# Editing an antibody Fv against a helix-turn-helix regulator

The target was a helix-turn-helix transcriptional regulator from Gammaproteobacteria.

Target sequence: MVTAFGKFLRKLRVEQELVLREMAESLGISSAQLSAMELGKRTIQPTLAKKIVDIYGVASVEEVEQLIDVSQPAIKTDLTSGNDKQRETMIMFARAFDELSDEQLKSVQEIIMN

Starting Fv, numbered sequentially along each chain: VH: QVQLQESGPGLVAPSQSLSITCTVSGFSLTGTPVNWVRQPPGKGLEWLGMITARGKAFYNSALKSRLSISKDNSKSQVFLKMNSLHTDDTARYYCARGISYGMDYWGQGTTLTVSS VL: DIVLTQSPASLSASVGETVTITCRASGNVGKELAWYQQKQGKSPQLLVYSASNLADGVPSRFSGSGSGTQYSLKINSLQPEDFGSYYCQHHKNPPLTFGGGTKLEIK

The predicted pose of the binder on its target:
């Protein structure tokens, strides 16, 4: 339920002795917005990465951007340039997404990474 | 226009303490970290520490026991204190803005000489 | 702490030449690597951040590259105003560190 981005922020709050409200105020958002982002229920603006690094100083922008990317509630993939096999494979993956085992996900990642 | 300006005592005796002020304009300390960097004569740059927008300070590991960085957001000022000065602390001291995209604006620096 | 090793420590070159300065990190800095130019008697100026992004107002003859632990600054078609000292610096997370510097002198 808590996203990778949410886990990072919660750990940061413990390390720097903050509560949710204090962090939300520093980031210029409501506590409800921040909580929803941590739970993967709300889109996370990529510009928050720079803000978090500037305010707290504990990670790089690239690291926080990666956490944001994997914590978004959805992704959008443009298929207009894909061939039939690419489109078909993407649709098959999207349909099976929630049912893939950890072993299957690891295999897919290894194929993509080489 | 973003500006940073350092001011300090110029000359200090060994074993005493240093206090340098960085006054900033054109940006808010509540949104942007500030670094302290020094450069001994004829030598390279040495990072001393930084203070985040929230006010958390980080320090050079070798100098941590002698350094204190603080700020006053309402006065747009960042402070560097260094205790137990040695002649080796003779250097030009800079403040510089930023961390996430490097240090994009630097002050002109202020020279500290530690001498009897 | 991440140690940054720059090479060469000094370099002589003529106007119009291309030079490359390298920076090796003791640990992975994830492309969070900046380059600064310092002309004699002046404050450092940011040239490159995040390994390859030029700072505002920096001429396109400057370029940065690298990843992991190996990084480079390249200056194409060297100009008289380019001589001075160059420093790499990681901005991944505190403590931040600088390389030892490279002095670029004109022949």

Nothing here was measured; all structures and outcomes are computed predictions.

## Step 1: light-chain K to Y at position 31

The model suggested that K to Y at light-chain position 31, in CDR-L1, left affinity lower than before. Neither version could be placed reliably on the target, so no contact explained the loss. The starting design remained the incumbent, the best design so far.

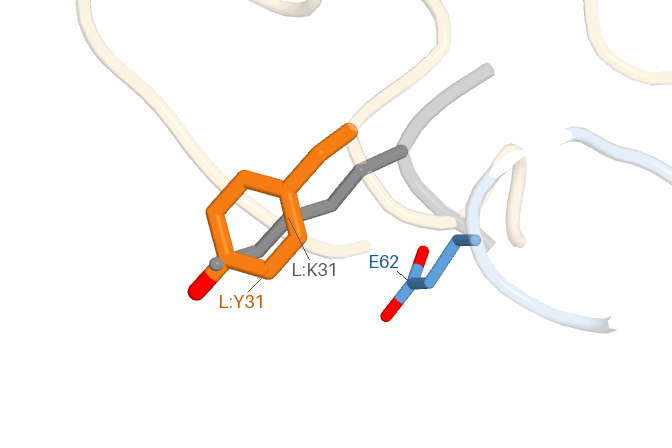
Light-chain K to Y at position 31 near target E62, with the old side chain gray, the new one orange and the target blue. These views use one predicted model apiece and draw its polar contacts as dashes; the text goes by what most predictions agree on, which may be fewer bonds.

## Step 2: heavy-chain G to H at position 31, light-chain K to R at position 92

Introducing heavy-chain H31 in CDR-H1 and light-chain R92 in CDR-L3 left predicted affinity about the same. The binding geometry was still too uncertain to interpret, and neither edit was kept.

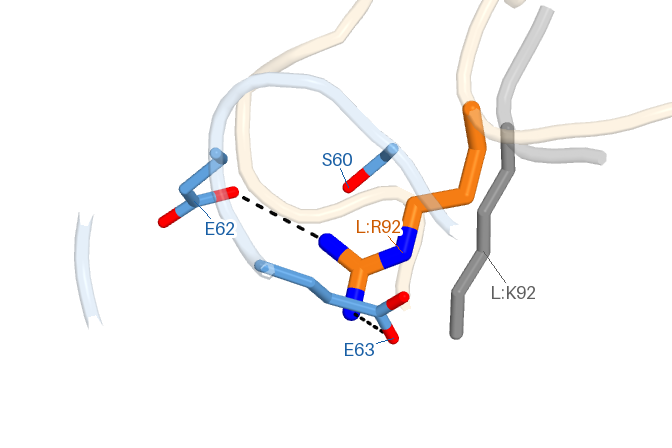
Light-chain K to R at position 92, with target S60, E62 and E63.

## Step 3: heavy-chain I to R at position 99 and Y to E at position 101

These CDR-H3 edits were predicted to stabilize binding greatly, and the variant became the incumbent. A well-defined complex emerged where there had been none. Heavy-chain R99 lay against target V53 and hydrogen-bonded to the backbone of target G57 and A59, while heavy-chain E101 formed a salt bridge with target K50.

Arginine can donate hydrogen bonds to exposed loop carbonyls, which isoleucine cannot, and glutamate complements a lysine's charge. Both plausibly helped, but their contributions were not separated.

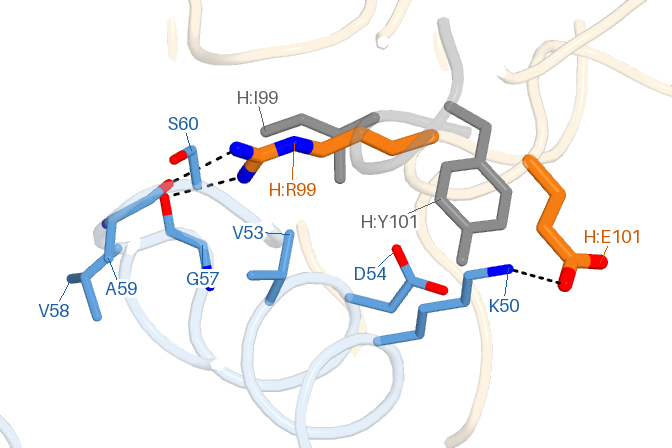
Heavy-chain I to R at position 99 and Y to E at position 101, with target K50, V53, G57 and A59.

## Step 4: heavy-chain R to K at position 54, light-chain G to S at position 30

This pair had essentially no computed effect and was not kept. In CDR-H2, heavy-chain K54 preserved the arginine's backbone hydrogen bond with target I55 and its packing on I55 and Y56, but lost target L18. In CDR-L1, light-chain S30 hydrogen-bonded to target E62, which glycine had only grazed. The changes may have cancelled, or each may have mattered little.

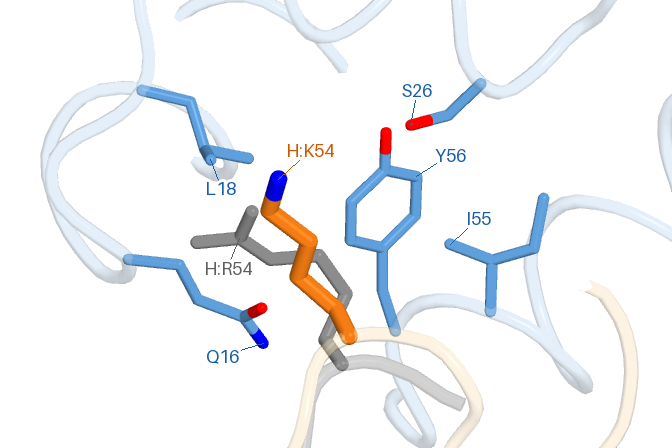
Heavy-chain R to K at position 54, with target L18, I55 and Y56.

## Step 5: light-chain K to Y at position 92

The light-chain Y92 variant's affinity was estimated to be far below the incumbent's, and it was discarded. Light-chain K92 had rested against target S60; with tyrosine there, the model no longer settled on a binding mode. A rigid ring perhaps fitted this target loop less well than a flexible, charged chain.

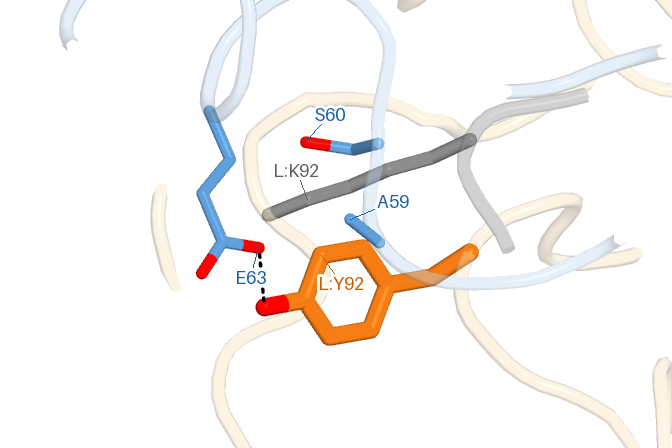
Light-chain K to Y at position 92, with target A59, S60 and E63.

## Step 6: heavy-chain F to Y at position 58 and R to W at position 99

Together these edits sharply weakened predicted binding, so the incumbent stood. Heavy-chain F58, in CDR-H2, had packed against target G57, and heavy-chain R99 had bonded to the same loop. The variant could not be positioned with confidence. Tryptophan's inability to reproduce arginine's hydrogen bonding was a likely cause, although the added hydroxyl at position 58 could have contributed.

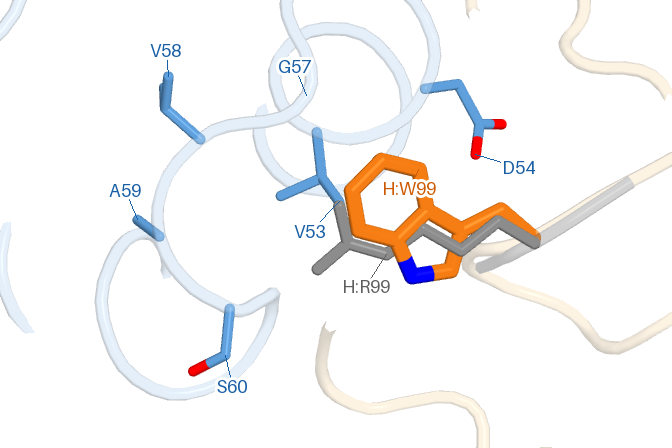
Heavy-chain R to W at position 99, with target V53, G57 and A59.

## Step 7: heavy-chain A to G at position 53

The model suggested that this CDR-H2 edit raised affinity, and it was carried forward. Heavy-chain G53 kept the alanine's backbone hydrogen bond with target D54 but gave up its packing on target I55. The contacts alone did not explain the gain; glycine may have let the loop sit against the helix end with less strain.

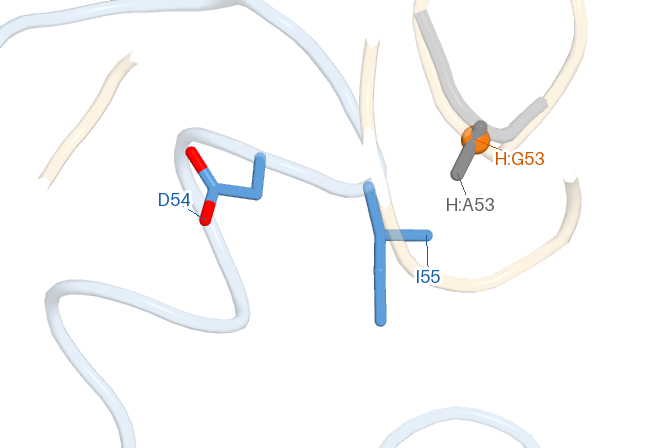
Heavy-chain A to G at position 53, with target D54 and I55.

## Step 8: heavy-chain T to V at position 30, light-chain G to K at position 30

Introducing these edits decreased predicted affinity, and both were dropped. Heavy-chain V30, in CDR-H1, only brushed target I55, as threonine had. Light-chain K30 made fuller contact with target E62 than glycine did, but formed no salt bridge despite the opposite charges. Neither observation accounted for the decline.

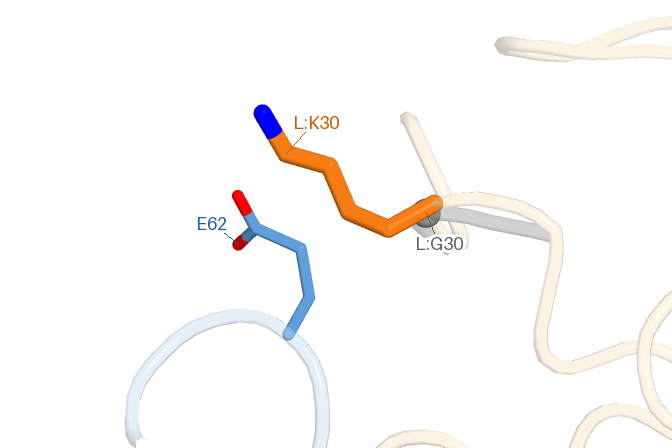
Light-chain G to K at position 30, with target E62.

## Step 9: light-chain K to Y at position 92

Made this time alongside heavy-chain G53, the edit was predicted to be strongly destabilizing for binding and was rejected. Replacing the lysine that lay against target S60 again left the complex undefined. The improved CDR-H2 evidently could not compensate.

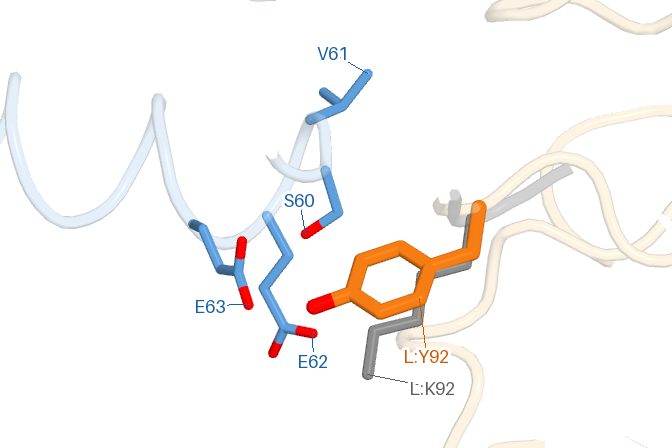
Light-chain K to Y at position 92, laid onto the earlier design's pose, with target S60, V61, E62 and E63.

## Step 10: heavy-chain T to A at position 52 and R to Q at position 54

These CDR-H2 edits were favorable in the model and gave a new incumbent. Heavy-chain A52 lost the threonine's hydrogen bond to the target I55 backbone but still touched target Y56. Heavy-chain Q54, like arginine, packed against target L18, I55 and Y56 and bonded backbone to backbone with I55.

Between them, heavy-chain G53 gained a backbone hydrogen bond with target I55, while elsewhere light-chain E32 lost a bond to the target E62 backbone. Smaller flanking side chains may have allowed better main-chain pairing, though neither edit was tested alone.

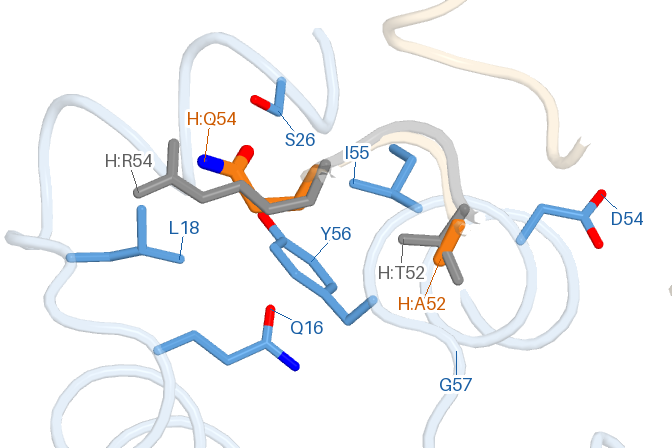
Heavy-chain T to A at position 52 and R to Q at position 54, with target L18, D54, I55 and Y56.

## Step 11: heavy-chain G to W at position 53, light-chain E to W at position 32

This variant's estimated affinity fell far below the incumbent's, and it was set aside. Heavy-chain W53 kept the backbone bond with target D54 but exchanged the one with I55 for packing. In CDR-L1, light-chain W32 still touched target V61 but lost the glutamate's hydrogen bond to its backbone. Heavy-chain E101 also stopped packing against target K50. Bulk appeared to be a poor substitute for hydrogen bonds.

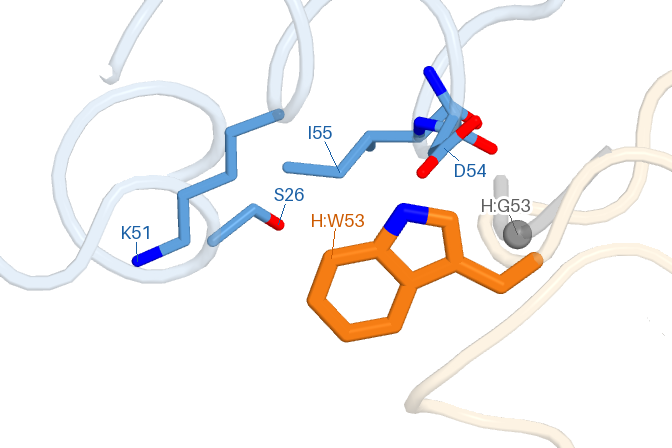
Heavy-chain G to W at position 53, with target D54 and I55.

## Step 12: heavy-chain P to M at position 33, light-chain G to F at position 30

The pair greatly weakened modelled binding and was not retained. Heavy-chain M33, in CDR-H1, met target D54 as proline had, and light-chain F30 added packing on target E62.

Other contacts shifted. Heavy-chain R99 moved a hydrogen bond from the backbone of target G57 to V58, and heavy-chain K56 reached G57. Heavy-chain A52 lost target Y56, and heavy-chain S100 lost its backbone bond to target D54. Proline and glycine both influence loop shape, so replacing either might have disturbed the wider fit.

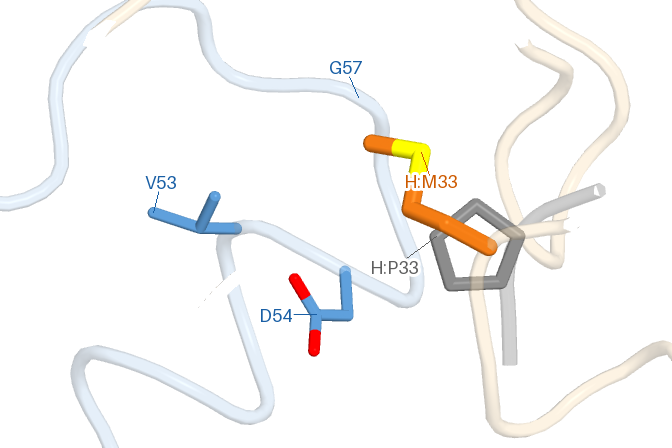
Heavy-chain P to M at position 33, with target V53, D54 and G57.

## Step 13: heavy-chain G to T at position 53 and R to K at position 99

The model suggested that these edits left affinity much lower, and the incumbent stayed. Heavy-chain T53 still hydrogen-bonded to the backbone of target D54 and I55. Heavy-chain K99 packed against target V53, G57 and V58 and bonded to A59, but lacked arginine's bond to G57.

Among other shifts, heavy-chain Q54 traded target L18 for a hydrogen bond to Q16, and heavy-chain M50 replaced F58 against target G57. Positive charge alone may not replace arginine's branched set of donors, although the threonine could also have been responsible.

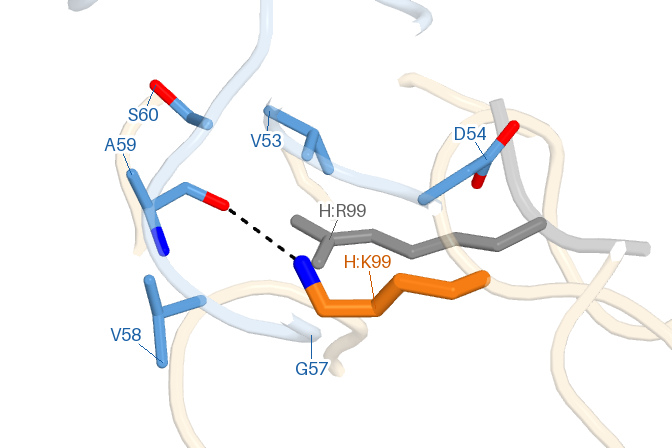
Heavy-chain R to K at position 99, with target V53, G57, V58 and A59.

## Step 14: heavy-chain S to F at position 100 and E to W at position 101

Introducing these aromatics into CDR-H3 decreased predicted affinity steeply, and neither was kept. Heavy-chain S100 had touched target K50 and hydrogen-bonded to target D54 through both backbone and side chain. The phenylalanine spread over target K50, V53, D54 and V61 without those bonds. Heavy-chain W101 still touched K50, but the salt bridge passed to light-chain E32, and heavy-chain A52, Q54 and R99 each lost packing. This helix face seemed to need polar partners more than nonpolar cover.

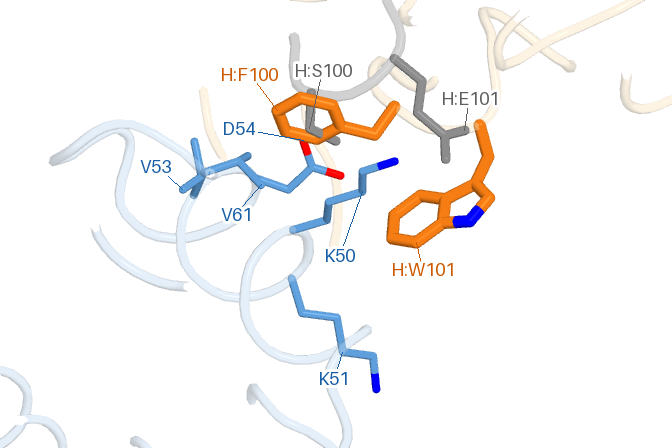
Heavy-chain S to F at position 100 and E to W at position 101, with target K50, V53, D54 and V61.

## Step 15: heavy-chain S to Q at position 100

This edit alone was computed to destabilize binding severely, leaving the incumbent in place. Heavy-chain Q100 contacted target K50, V53 and V61 but lost serine's hydrogen bonds to target D54, and light-chain E32 lost its hold on V61. Polarity was apparently not enough: the longer side chain probably overshot D54 and intruded on the light chain's contact.

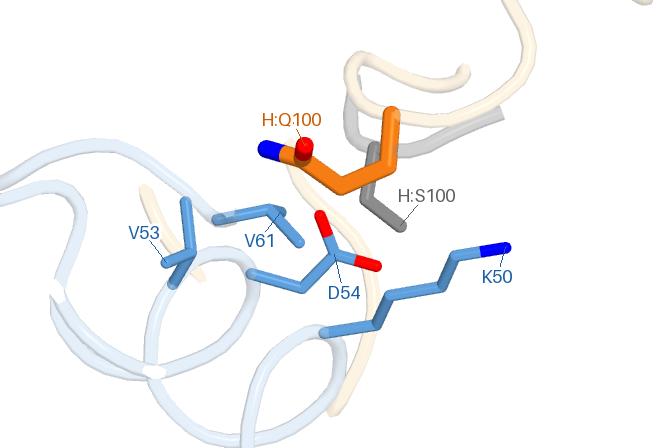
Heavy-chain S to Q at position 100, with target K50, V53, D54 and V61.

## Step 16: heavy-chain A to D at position 52, light-chain P to R at position 94

The combination was highly unfavorable in the model and was dropped. Heavy-chain D52 pressed against target I55 and G57 as well as Y56, placing a charge where there was no evident partner. In CDR-L3, light-chain R94 hydrogen-bonded to the backbone of target G57, which proline had scarcely reached, while heavy-chain R99 lost its own bond there. Either charge burial or competition between the arginines could have been costly.

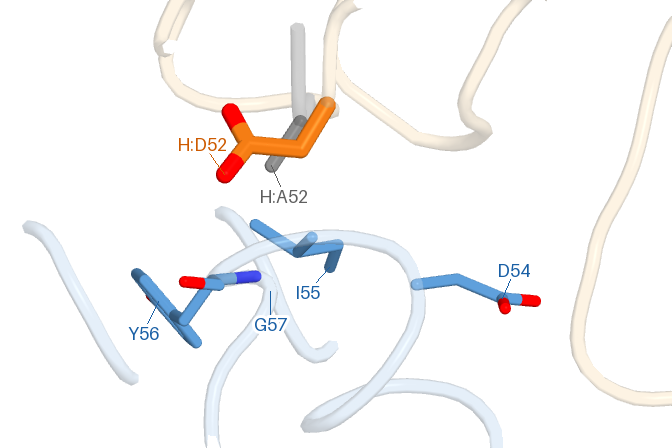
Heavy-chain A to D at position 52, with target I55, Y56 and G57.

## Step 17: heavy-chain T to S at position 30 and S to M at position 100

The variant's affinity was estimated to be lower than the incumbent's, so it was not adopted. Heavy-chain position 30 stayed in marginal contact with target I55. Heavy-chain M100 packed against target K50, V53, D54 and V61, keeping the backbone bond to D54 but lacking the side-chain one. Light-chain E32 lost target V61, and heavy-chain E101 lost packing on target K50. The surviving backbone bond may explain why the penalty was milder than with glutamine.

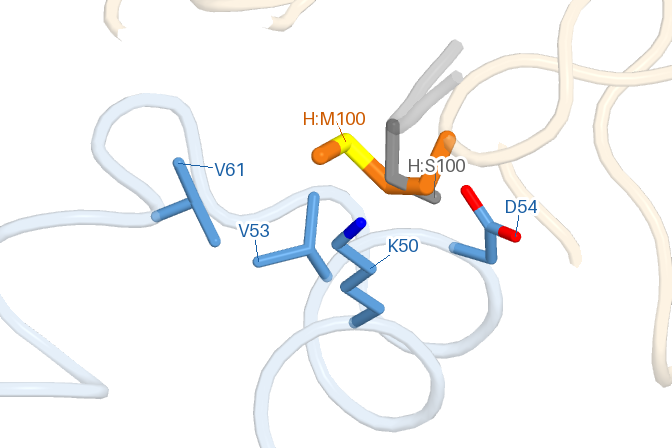
Heavy-chain S to M at position 100, with target K50, V53, D54 and V61.

## Step 18: heavy-chain Q to A at position 54 and M to L at position 103

These edits had no clear effect on predicted binding and were not carried forward. Heavy-chain A54 lost target L18 but kept the backbone bond with target I55 and the packing on I55 and Y56. Heavy-chain position 103, in CDR-H3, made no persistent target contact with either residue. As in step 4, reaching L18 appeared dispensable.

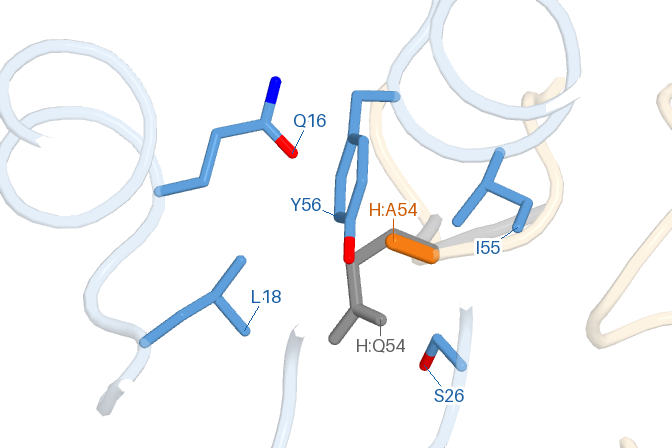
Heavy-chain Q to A at position 54, with target L18, I55 and Y56.

## The final design

The best design was the incumbent from step 10, predicted to bind far better than the start. It carried heavy-chain A52, G53, Q54, R99 and E101, with the light chain unchanged.

Final sequence: VH: QVQLQESGPGLVAPSQSLSITCTVSGFSLTGTPVNWVRQPPGKGLEWLGMIAGQGKAFYNSALKSRLSISKDNSKSQVFLKMNSLHTDDTARYYCARGRSEGMDYWGQGTTLTVSS VL: DIVLTQSPASLSASVGETVTITCRASGNVGKELAWYQQKQGKSPQLLVYSASNLADGVPSRFSGSGSGTQYSLKINSLQPEDFGSYYCQHHKNPPLTFGGGTKLEIK

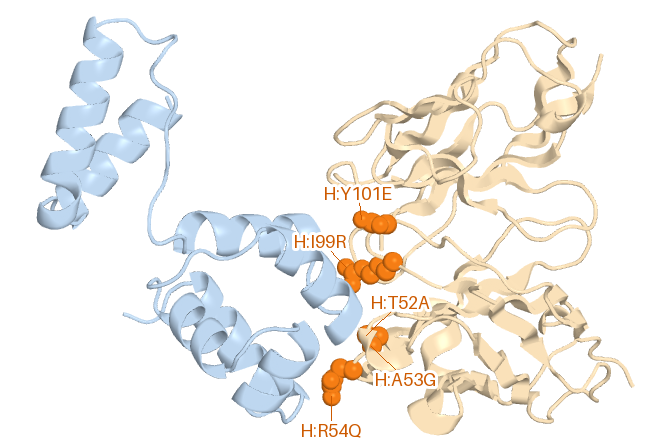
The whole final complex, with the target pale blue, the binder pale orange and side chains that differ from the start as orange spheres.

## What this target wants from a binder

The predictions favored a polar CDR-H3: heavy-chain R99 donating hydrogen bonds to the target backbone at G57 and A59, a small heavy-chain S100 bonding to target D54, and an acidic heavy-chain E101 pairing with target K50. In CDR-H2 they favored small residues, heavy-chain A52 and G53, with the main chain bonding to target D54 and I55. Heavy-chain position 54 seemed more tolerant, probably because its hydrogen bond came from the backbone.

Around this core, heavy-chain P33 and F58 rested against target D54 and G57 respectively, light-chain E32 bonded to the target V61 backbone, and light-chain K92 lay against target S60.

The predictions argued most directly against tyrosine at light-chain position 92 and longer side chains at heavy-chain position 100. Paired edits also cautioned against replacing heavy-chain R99, enlarging heavy-chain G53 or putting an acid at heavy-chain position 52. Variants that gained packing at the expense of hydrogen bonds were repeatedly predicted to bind less well.